Scientist: This site on phospholipase A2 from Apis dorsata sets greasy helical side chains among charged ones, with loops alongside. How does a binder cover the hydrophobic surface while satisfying the polar groups around it? The starting point is an 80-residue minibinder.

The target sequence is: IIYPGTLWCGHGNVSSSPDELGRFKHTDSCCRSHDMCPDVMSAGESKHGLTNTASHTRLSCDCDDKFYDCLKNSSDTISSYFVGEMYFNILDTKCYKLEHPVTGCGKRTEGRCLNYTVDKSKPKVYQWFDLRKY

The starting binder is: SMINMIKTILKIILIQILIPKFLKHPFLRKKLEKVEKQIDEEDDSKNKKKLEKKAKKLEKEIETYKQQIQLIMFLLFQLN

In silico complex, binder last:
Amino acid sequence: IIYPGTLWCGHGNVSSSPDELGRFKHTDSCCRSHDMCPDVMSAGESKHGLTNTASHTRLSCDCDDKFYDCLKNSSDTISSYFVGEMYFNILDTKCYKLEHPVTGCGKRTEGRCLNYTVDKSKPKVYQWFDLRKY
Amino acid sequence: SMINMIKTILKIILIQILIPKFLKHPFLRKKLEKVEKQIDEEDDSKNKKKLEKKAKKLEKEIETYKQQIQLIMFLLFQLN
């Protein structure tokens, strides 16, 4: 399966012109900010003691959370909804961040953890986390 | 060219297949959310087991739609 959220933001226009006025400018702004994420792992790359085994780039959770909020706050609803649905719900990727070691999941739906439990007695380490549902 | 015309026709067909699946997928996810809430609220073990089977069926259907959407998007990308 090919390739990630930047694809759906700029190259994922399947039928509509990228020149459609007004509809894509806010979504494009969200996508541009997401593409500028300073902390990413390319397919197969190892970083922070983690390895990205996916065939697509994965990002820090800070970048993916900001992307989520940017799309949700968009006044241009159709294109932002499409991109958000594809990235967060369909791509089914993960993000990484520093957090106390995860010990379990309080609630799980659709294979995703909604509520992580952690061991606060131990130092934070980089780990993979599920994205929020969009 | 003939190749470009064929690519355009295939893109249109794939988009027509994609749209209903894309719209159905979030509907199924909302339906699963309702069933999961019913499981949390159910006290009877027999009724809870029936609801859990319904939830598993929905999860499989949601996964199938996700995989189909992923494949269609991959094919559309290859035609560009």

Colleague: Every structure and binding verdict here comes from computation, with no measurement behind it. Each mutant carries changes to the binder and is compared with the template, the best design so far.

Scientist: Does E36->G + I69->L compromise recognition of the target?

Colleague: Yes, predicted recognition is severely compromised. In the template, E36 hydrogen-bonds to target T109, and I69 rests against target M86 and I90. The mutant has no reliable bound arrangement. Glycine may loosen the first helix, or leucine may fit poorly, but the effects cannot be separated.

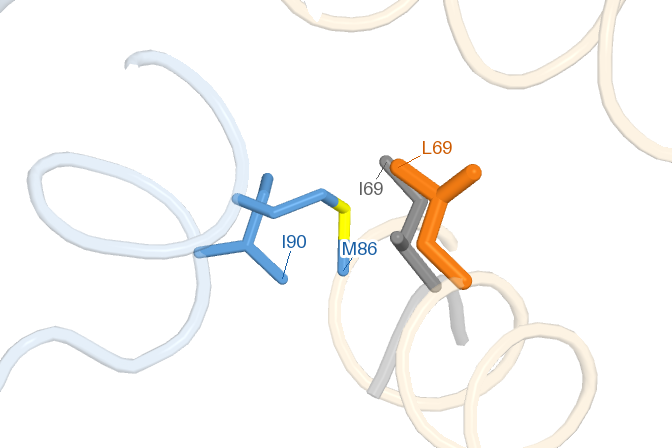
I69->L beside target M86 and I90, with the old side chain gray, the new one orange and target residues blue. These views use one predicted model apiece and draw its polar contacts as dashes; the description keeps to bonds found in a majority of the models.

Scientist: Summarise the binding consequence of I15->Y + I69->F.

Colleague: Greatly reduced predicted binding. Binder I15 has no stable target contact, while I69 meets the hydrophobic patch. A ring at 69 might crowd that patch, though the mutant cannot be placed with confidence and the tyrosine could also be responsible.

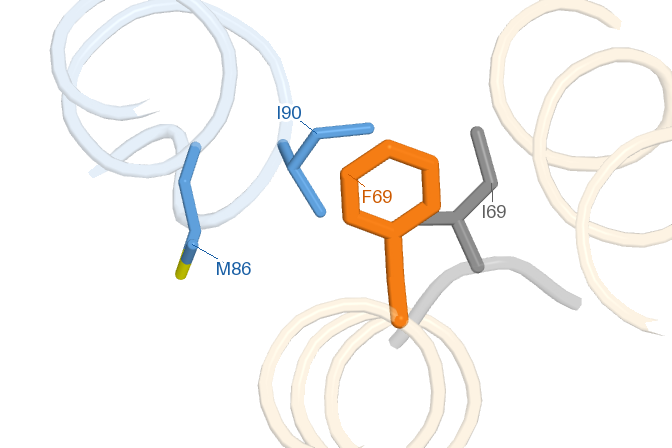
I69->F beside target M86 and I90.

Scientist: Estimate whether I15->Y + I62->H + F74->Y improves, impairs or maintains binding.

Colleague: It likely impairs predicted binding. Binder I15 makes no lasting contact, I62 grazes target E110, and F74 grazes target I2. The mutant's placement is uncertain, and such marginal contacts don't explain the loss.

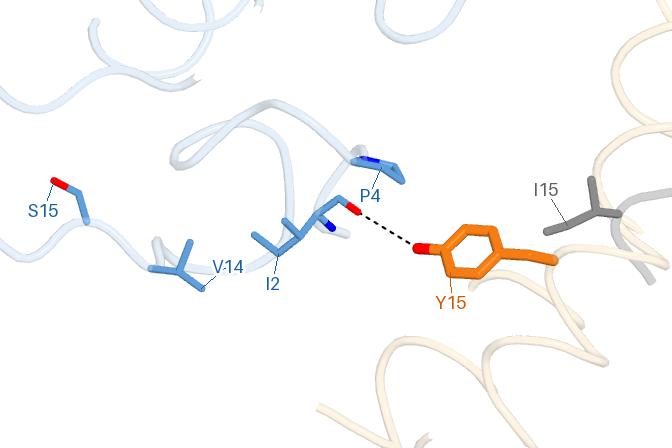
I15->Y with target I2, P4, V14 and S15.

Scientist: I only have budget for mutants that improve binding. Does D40->Q + E59->N qualify?

Colleague: It doesn't; predicted binding dips slightly. Neutral glutamine gives up the salt bridge to target K107, while position 59 still only brushes target E110. Binder H25 also lets go of target E85 and I90, though new contacts from binder F22 and R29 may partly compensate.

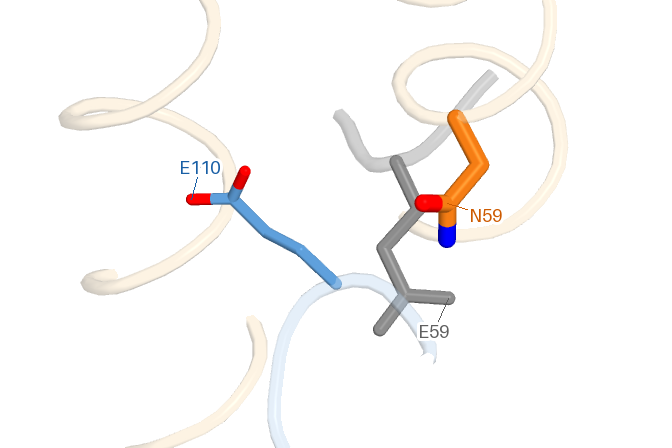
E59->N beside target E110.

Scientist: Briefly, what is the expected effect of F22->I + R29->H + L32->N?

Colleague: It is expected to diminish binding sharply. Binder F22 nestles among target Y81, F82, E85 and M86, R29 forms a salt bridge with that same E85, and L32 leans on target E110. All these change together and no credible complex emerges, so the blame cannot be assigned.

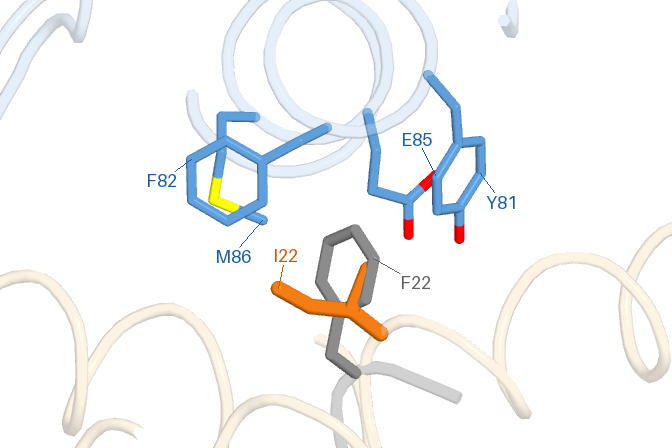
F22->I among target Y81, F82, E85 and M86.

Scientist: Does F22->D alone compromise recognition?

Colleague: Yes, predicted recognition suffers badly, with no dependable bound structure. This isolates binder F22. Its ring probably covers hydrophobic surface that a short, charged aspartate cannot, and burying a carboxylate near target E85 would be costly.

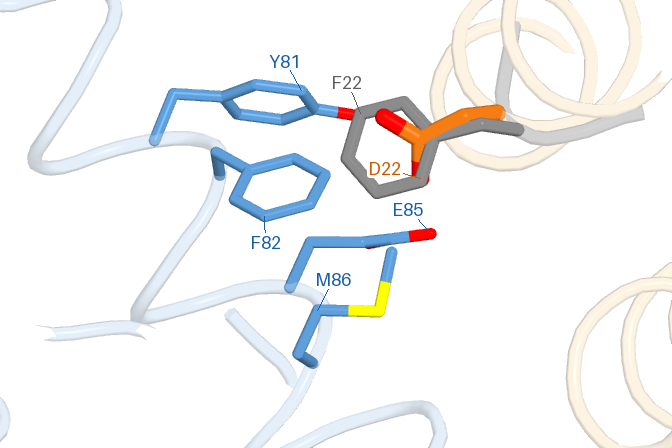
F22->D among target Y81, F82, E85 and M86.

Scientist: Sum up what L32->H does to binding.

Colleague: Essentially unaltered binding is predicted. Histidine only skims target E110, where leucine sits snugly, and binder E36 loses its hydrogen bond to target T109. Small packing gains elsewhere may offset this, or these contacts may matter little.

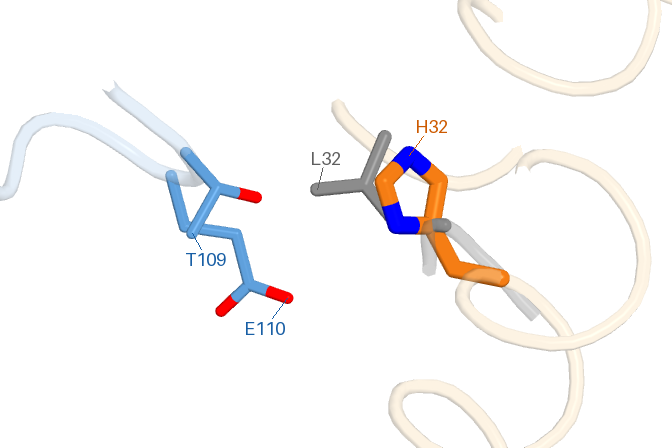
L32->H beside target T109 and E110.

Scientist: Would you estimate that F74->H improves, impairs or maintains binding?

Colleague: It likely maintains modelled binding. A glancing contact with target I2 becomes packing against target I1. Binder R29 gains polar contacts and K66 slips off target I90, with no net benefit. The starting design remains the template.

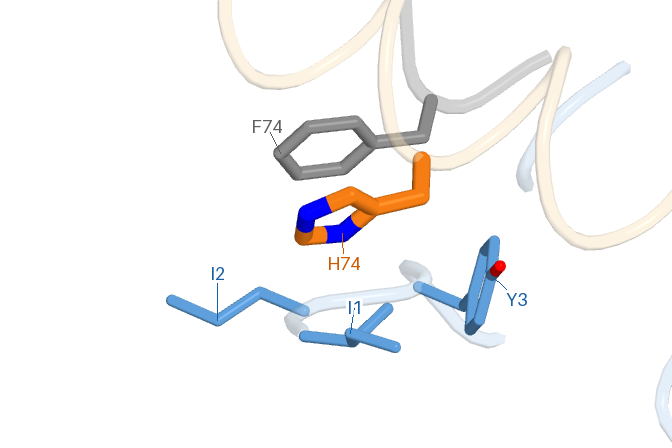
F74->H beside target I1, I2 and Y3.

Scientist: Does P26->V + F74->S earn a place in my budget?

Colleague: It does; predicted binding rises substantially, and this becomes the template. Valine settles against target Y81 and E85, which proline hardly reaches, while serine only brushes target I2 and Y3. Binder F22 adds contact with target I90, although H25 loses its hydrogen bond to target E85. Replacing proline may improve both packing and helix geometry, but neither mutation appears alone, so the credit belongs to the pair.

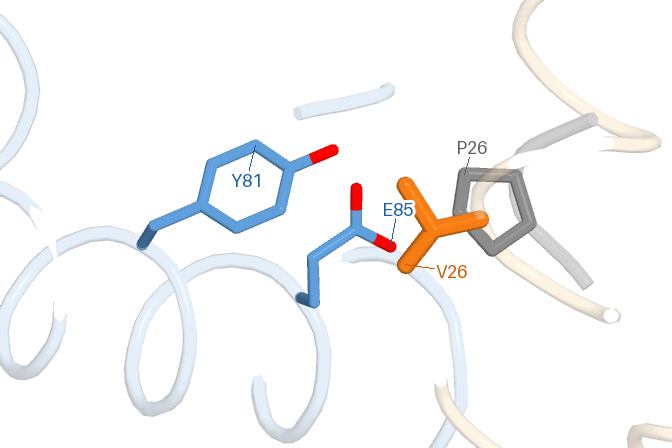
P26->V beside target Y81 and E85.

Scientist: For my report, what should I expect from L18->F + D43->K + Q70->R?

Colleague: It is expected to enhance binding, and all three mutations enter the template. Unlike leucine, F18 reaches target F82 and M86. R70 keeps glutamine's hydrogen bond to the target I90 backbone, lies along target I90 and L91, and turns a hydrogen bond with target D92 into a salt bridge. Binder loop position 43 stays out of contact. The larger ring and the charge pairing are both plausible contributors.

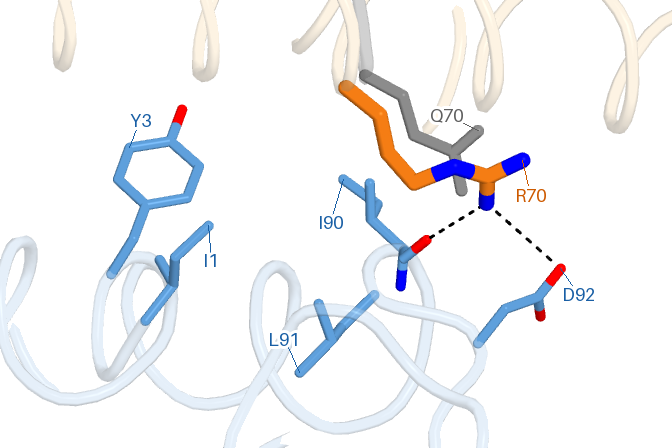
Q70->R with target I1, Y3, I90, L91 and D92.

Scientist: Is recognition compromised by E36->V?

Colleague: No, predicted recognition is about the same. Valine cannot keep the hydrogen bond to target T109 and only grazes it and K107. That bond seems dispensable, but the template keeps E36.

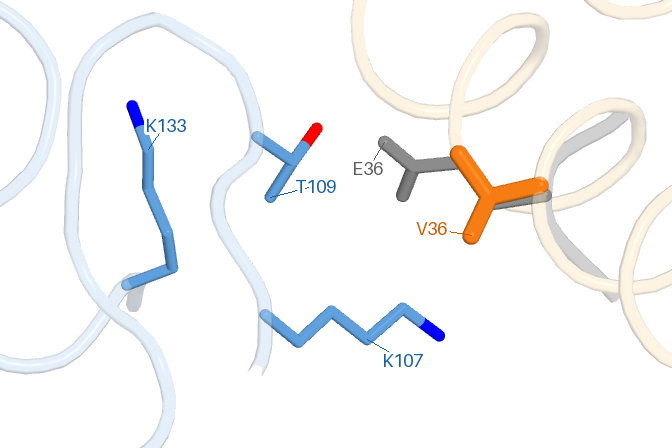
E36->V with target K107, T109 and K133.

Scientist: Summarise the consequence of F77->D.

Colleague: Slightly enhanced predicted binding, enough to make this the template. The ring's packing against target Y3 and L7 gives way to hydrogen bonds with target H11 and the I1 backbone. Binder M73 loses some packing too, which may be why the gain is small.

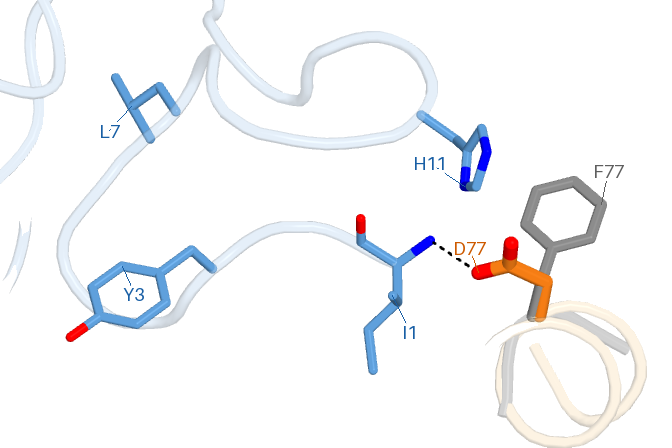
F77->D with target I1, Y3, L7 and H11.

Scientist: What is your estimate for K30->F?

Colleague: It likely maintains computed binding. Lysine and phenylalanine alike scarcely reach target Y81, so the ring apparently finds little to cover.

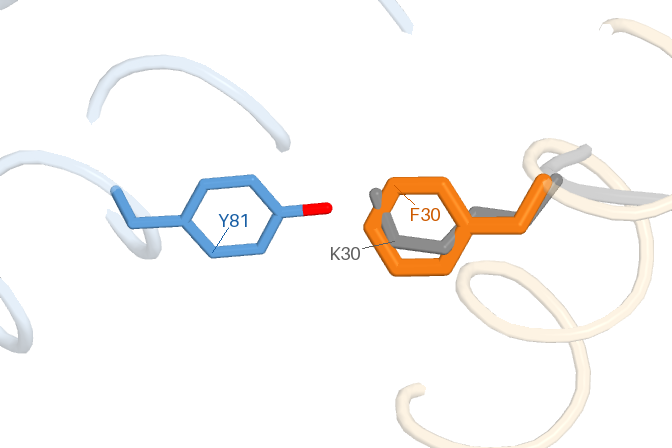
K30->F beside target Y81.

Scientist: Does V26->I + D77->N qualify as an improvement?

Colleague: It doesn't; predicted binding is flat. Isoleucine meets target Y81 and E85 as valine does. Asparagine loses target H11 but keeps the hydrogen bond to the I1 backbone, suggesting that binder position 77 need not be charged.

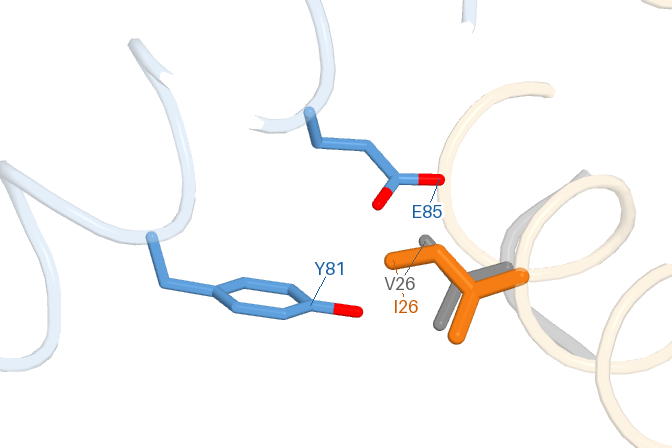
V26->I beside target Y81 and E85.

Scientist: In short, what is expected of D44->S + Y65->K?

Colleague: It is expected to have no appreciable effect. Neither position 44, in the binder's loop, nor 65, in its second helix, holds a target contact before or after.

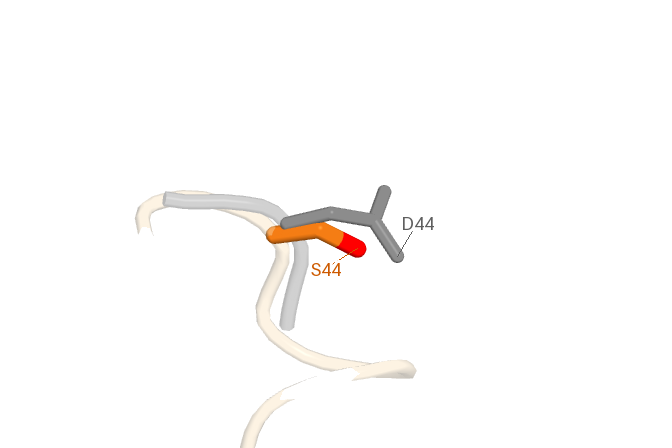
D44->S, with no target residue near enough to be drawn.

Scientist: Does F18->I + K66->V compromise recognition?

Colleague: Yes, predicted recognition is heavily compromised. Isoleucine loses the ring's contact with target F82 and M86. Valine forfeits the salt bridge to target D92 and only skims target N89 and I90. Binder H25 and D40 lose contacts as well. Either mutation, or both, could drive the decline.

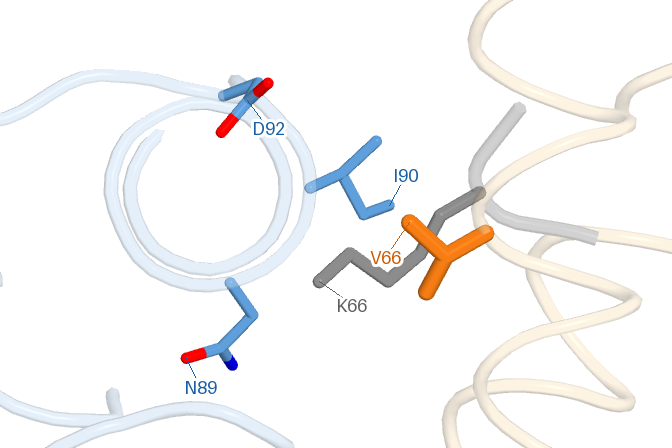
K66->V beside target N89, I90 and D92.

Scientist: Give me the binding consequence of F27->K + D44->S + N80->S.

Colleague: Practically unaltered, by prediction. Binder positions 27 and 44 have no persistent partner on the target, and the terminal residue 80 just brushes target I1 in either form.

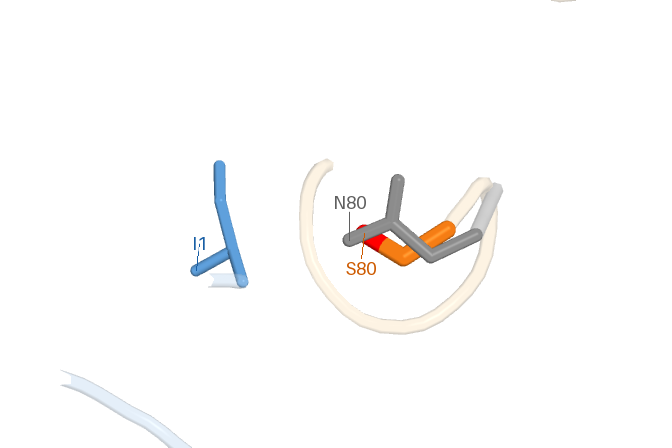
N80->S beside target I1.

Scientist: Is V26->E likely to improve, impair or maintain binding?

Colleague: It likely maintains predicted binding. Glutamate preserves the packing against target Y81 and E85 and adds a hydrogen bond to the tyrosine, but brings its negative charge close to E85. That repulsion, with contacts lost by binder H25 and D40, may cancel the gain.

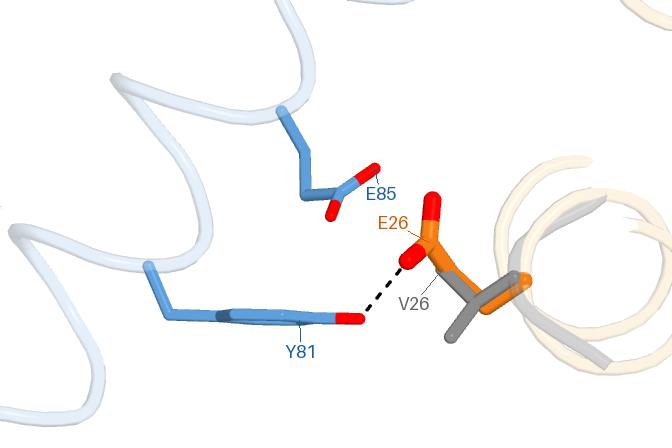
V26->E beside target Y81 and E85.

Scientist: Would E36->H + E59->Y qualify for the budget?

Colleague: It wouldn't; computed binding stays level. Histidine hydrogen-bonds to target E110 as well as T109, while tyrosine stays against target E110 but loses glutamate's bond to its backbone. This looks like an even trade.

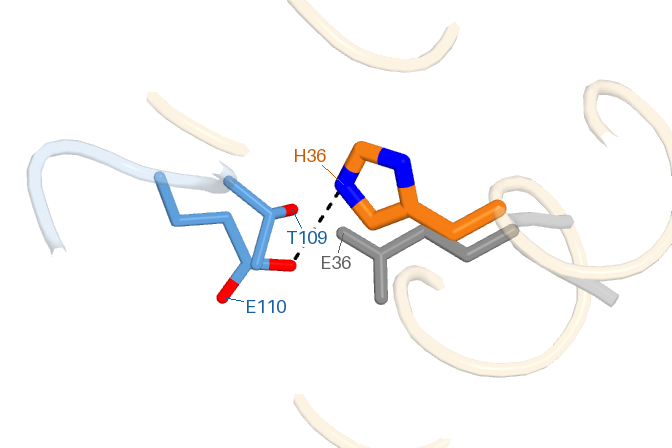
E36->H beside target T109 and E110.

Scientist: Which design comes out best overall?

Colleague: The one carrying L18->F + P26->V + D43->K + Q70->R + F74->S + F77->D. It is predicted to bind far better than the start, with a confidently modelled interface.

Its sequence is: SMINMIKTILKIILIQIFIPKFLKHVFLRKKLEKVEKQIDEEKDSKNKKKLEKKAKKLEKEIETYKQQIRLIMSLLDQLN

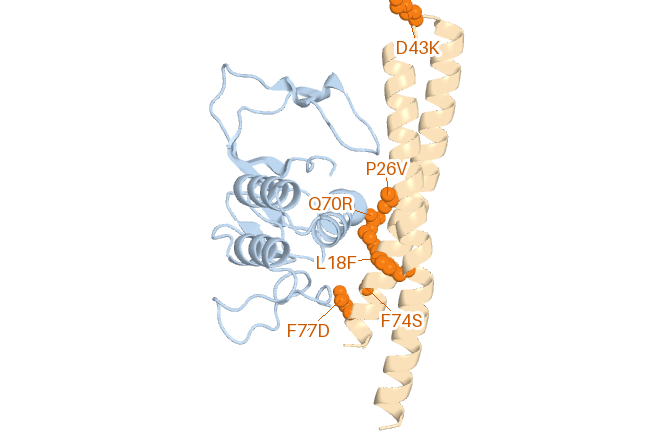
The final complex, with the target pale blue, the binder pale orange and side chains that differ from the start as orange spheres.

Scientist: What does this target want from a binder?

Colleague: The predictions favor hydrophobic cover over target F82, M86 and I90, supplied by aromatic rings at binder positions 18 and 22, with I69 and M73 alongside. The evidence is clearest for F22. At binder position 26 they favor a side chain that reaches target Y81 and E85, with valine, isoleucine and glutamate all accommodated.

Around that core, the favored design pairs opposite charges: binder R29 with target E85, and binder K66 and R70 with target D92, although none of these is mutated alone. A small hydrogen-bonding side chain at binder 77 suits the target's N-terminus. Binder positions 30, 32 and 36 accept the substitutions tried, and mutants confined to positions with little or no contact bring no gain.

The predictions argue against aspartate at binder 22. Less directly, since the evidence comes from combined mutations, they discourage replacing I69, shortening F18, R29 or K66, and placing proline at 26 or glycine at 36 in the first helix.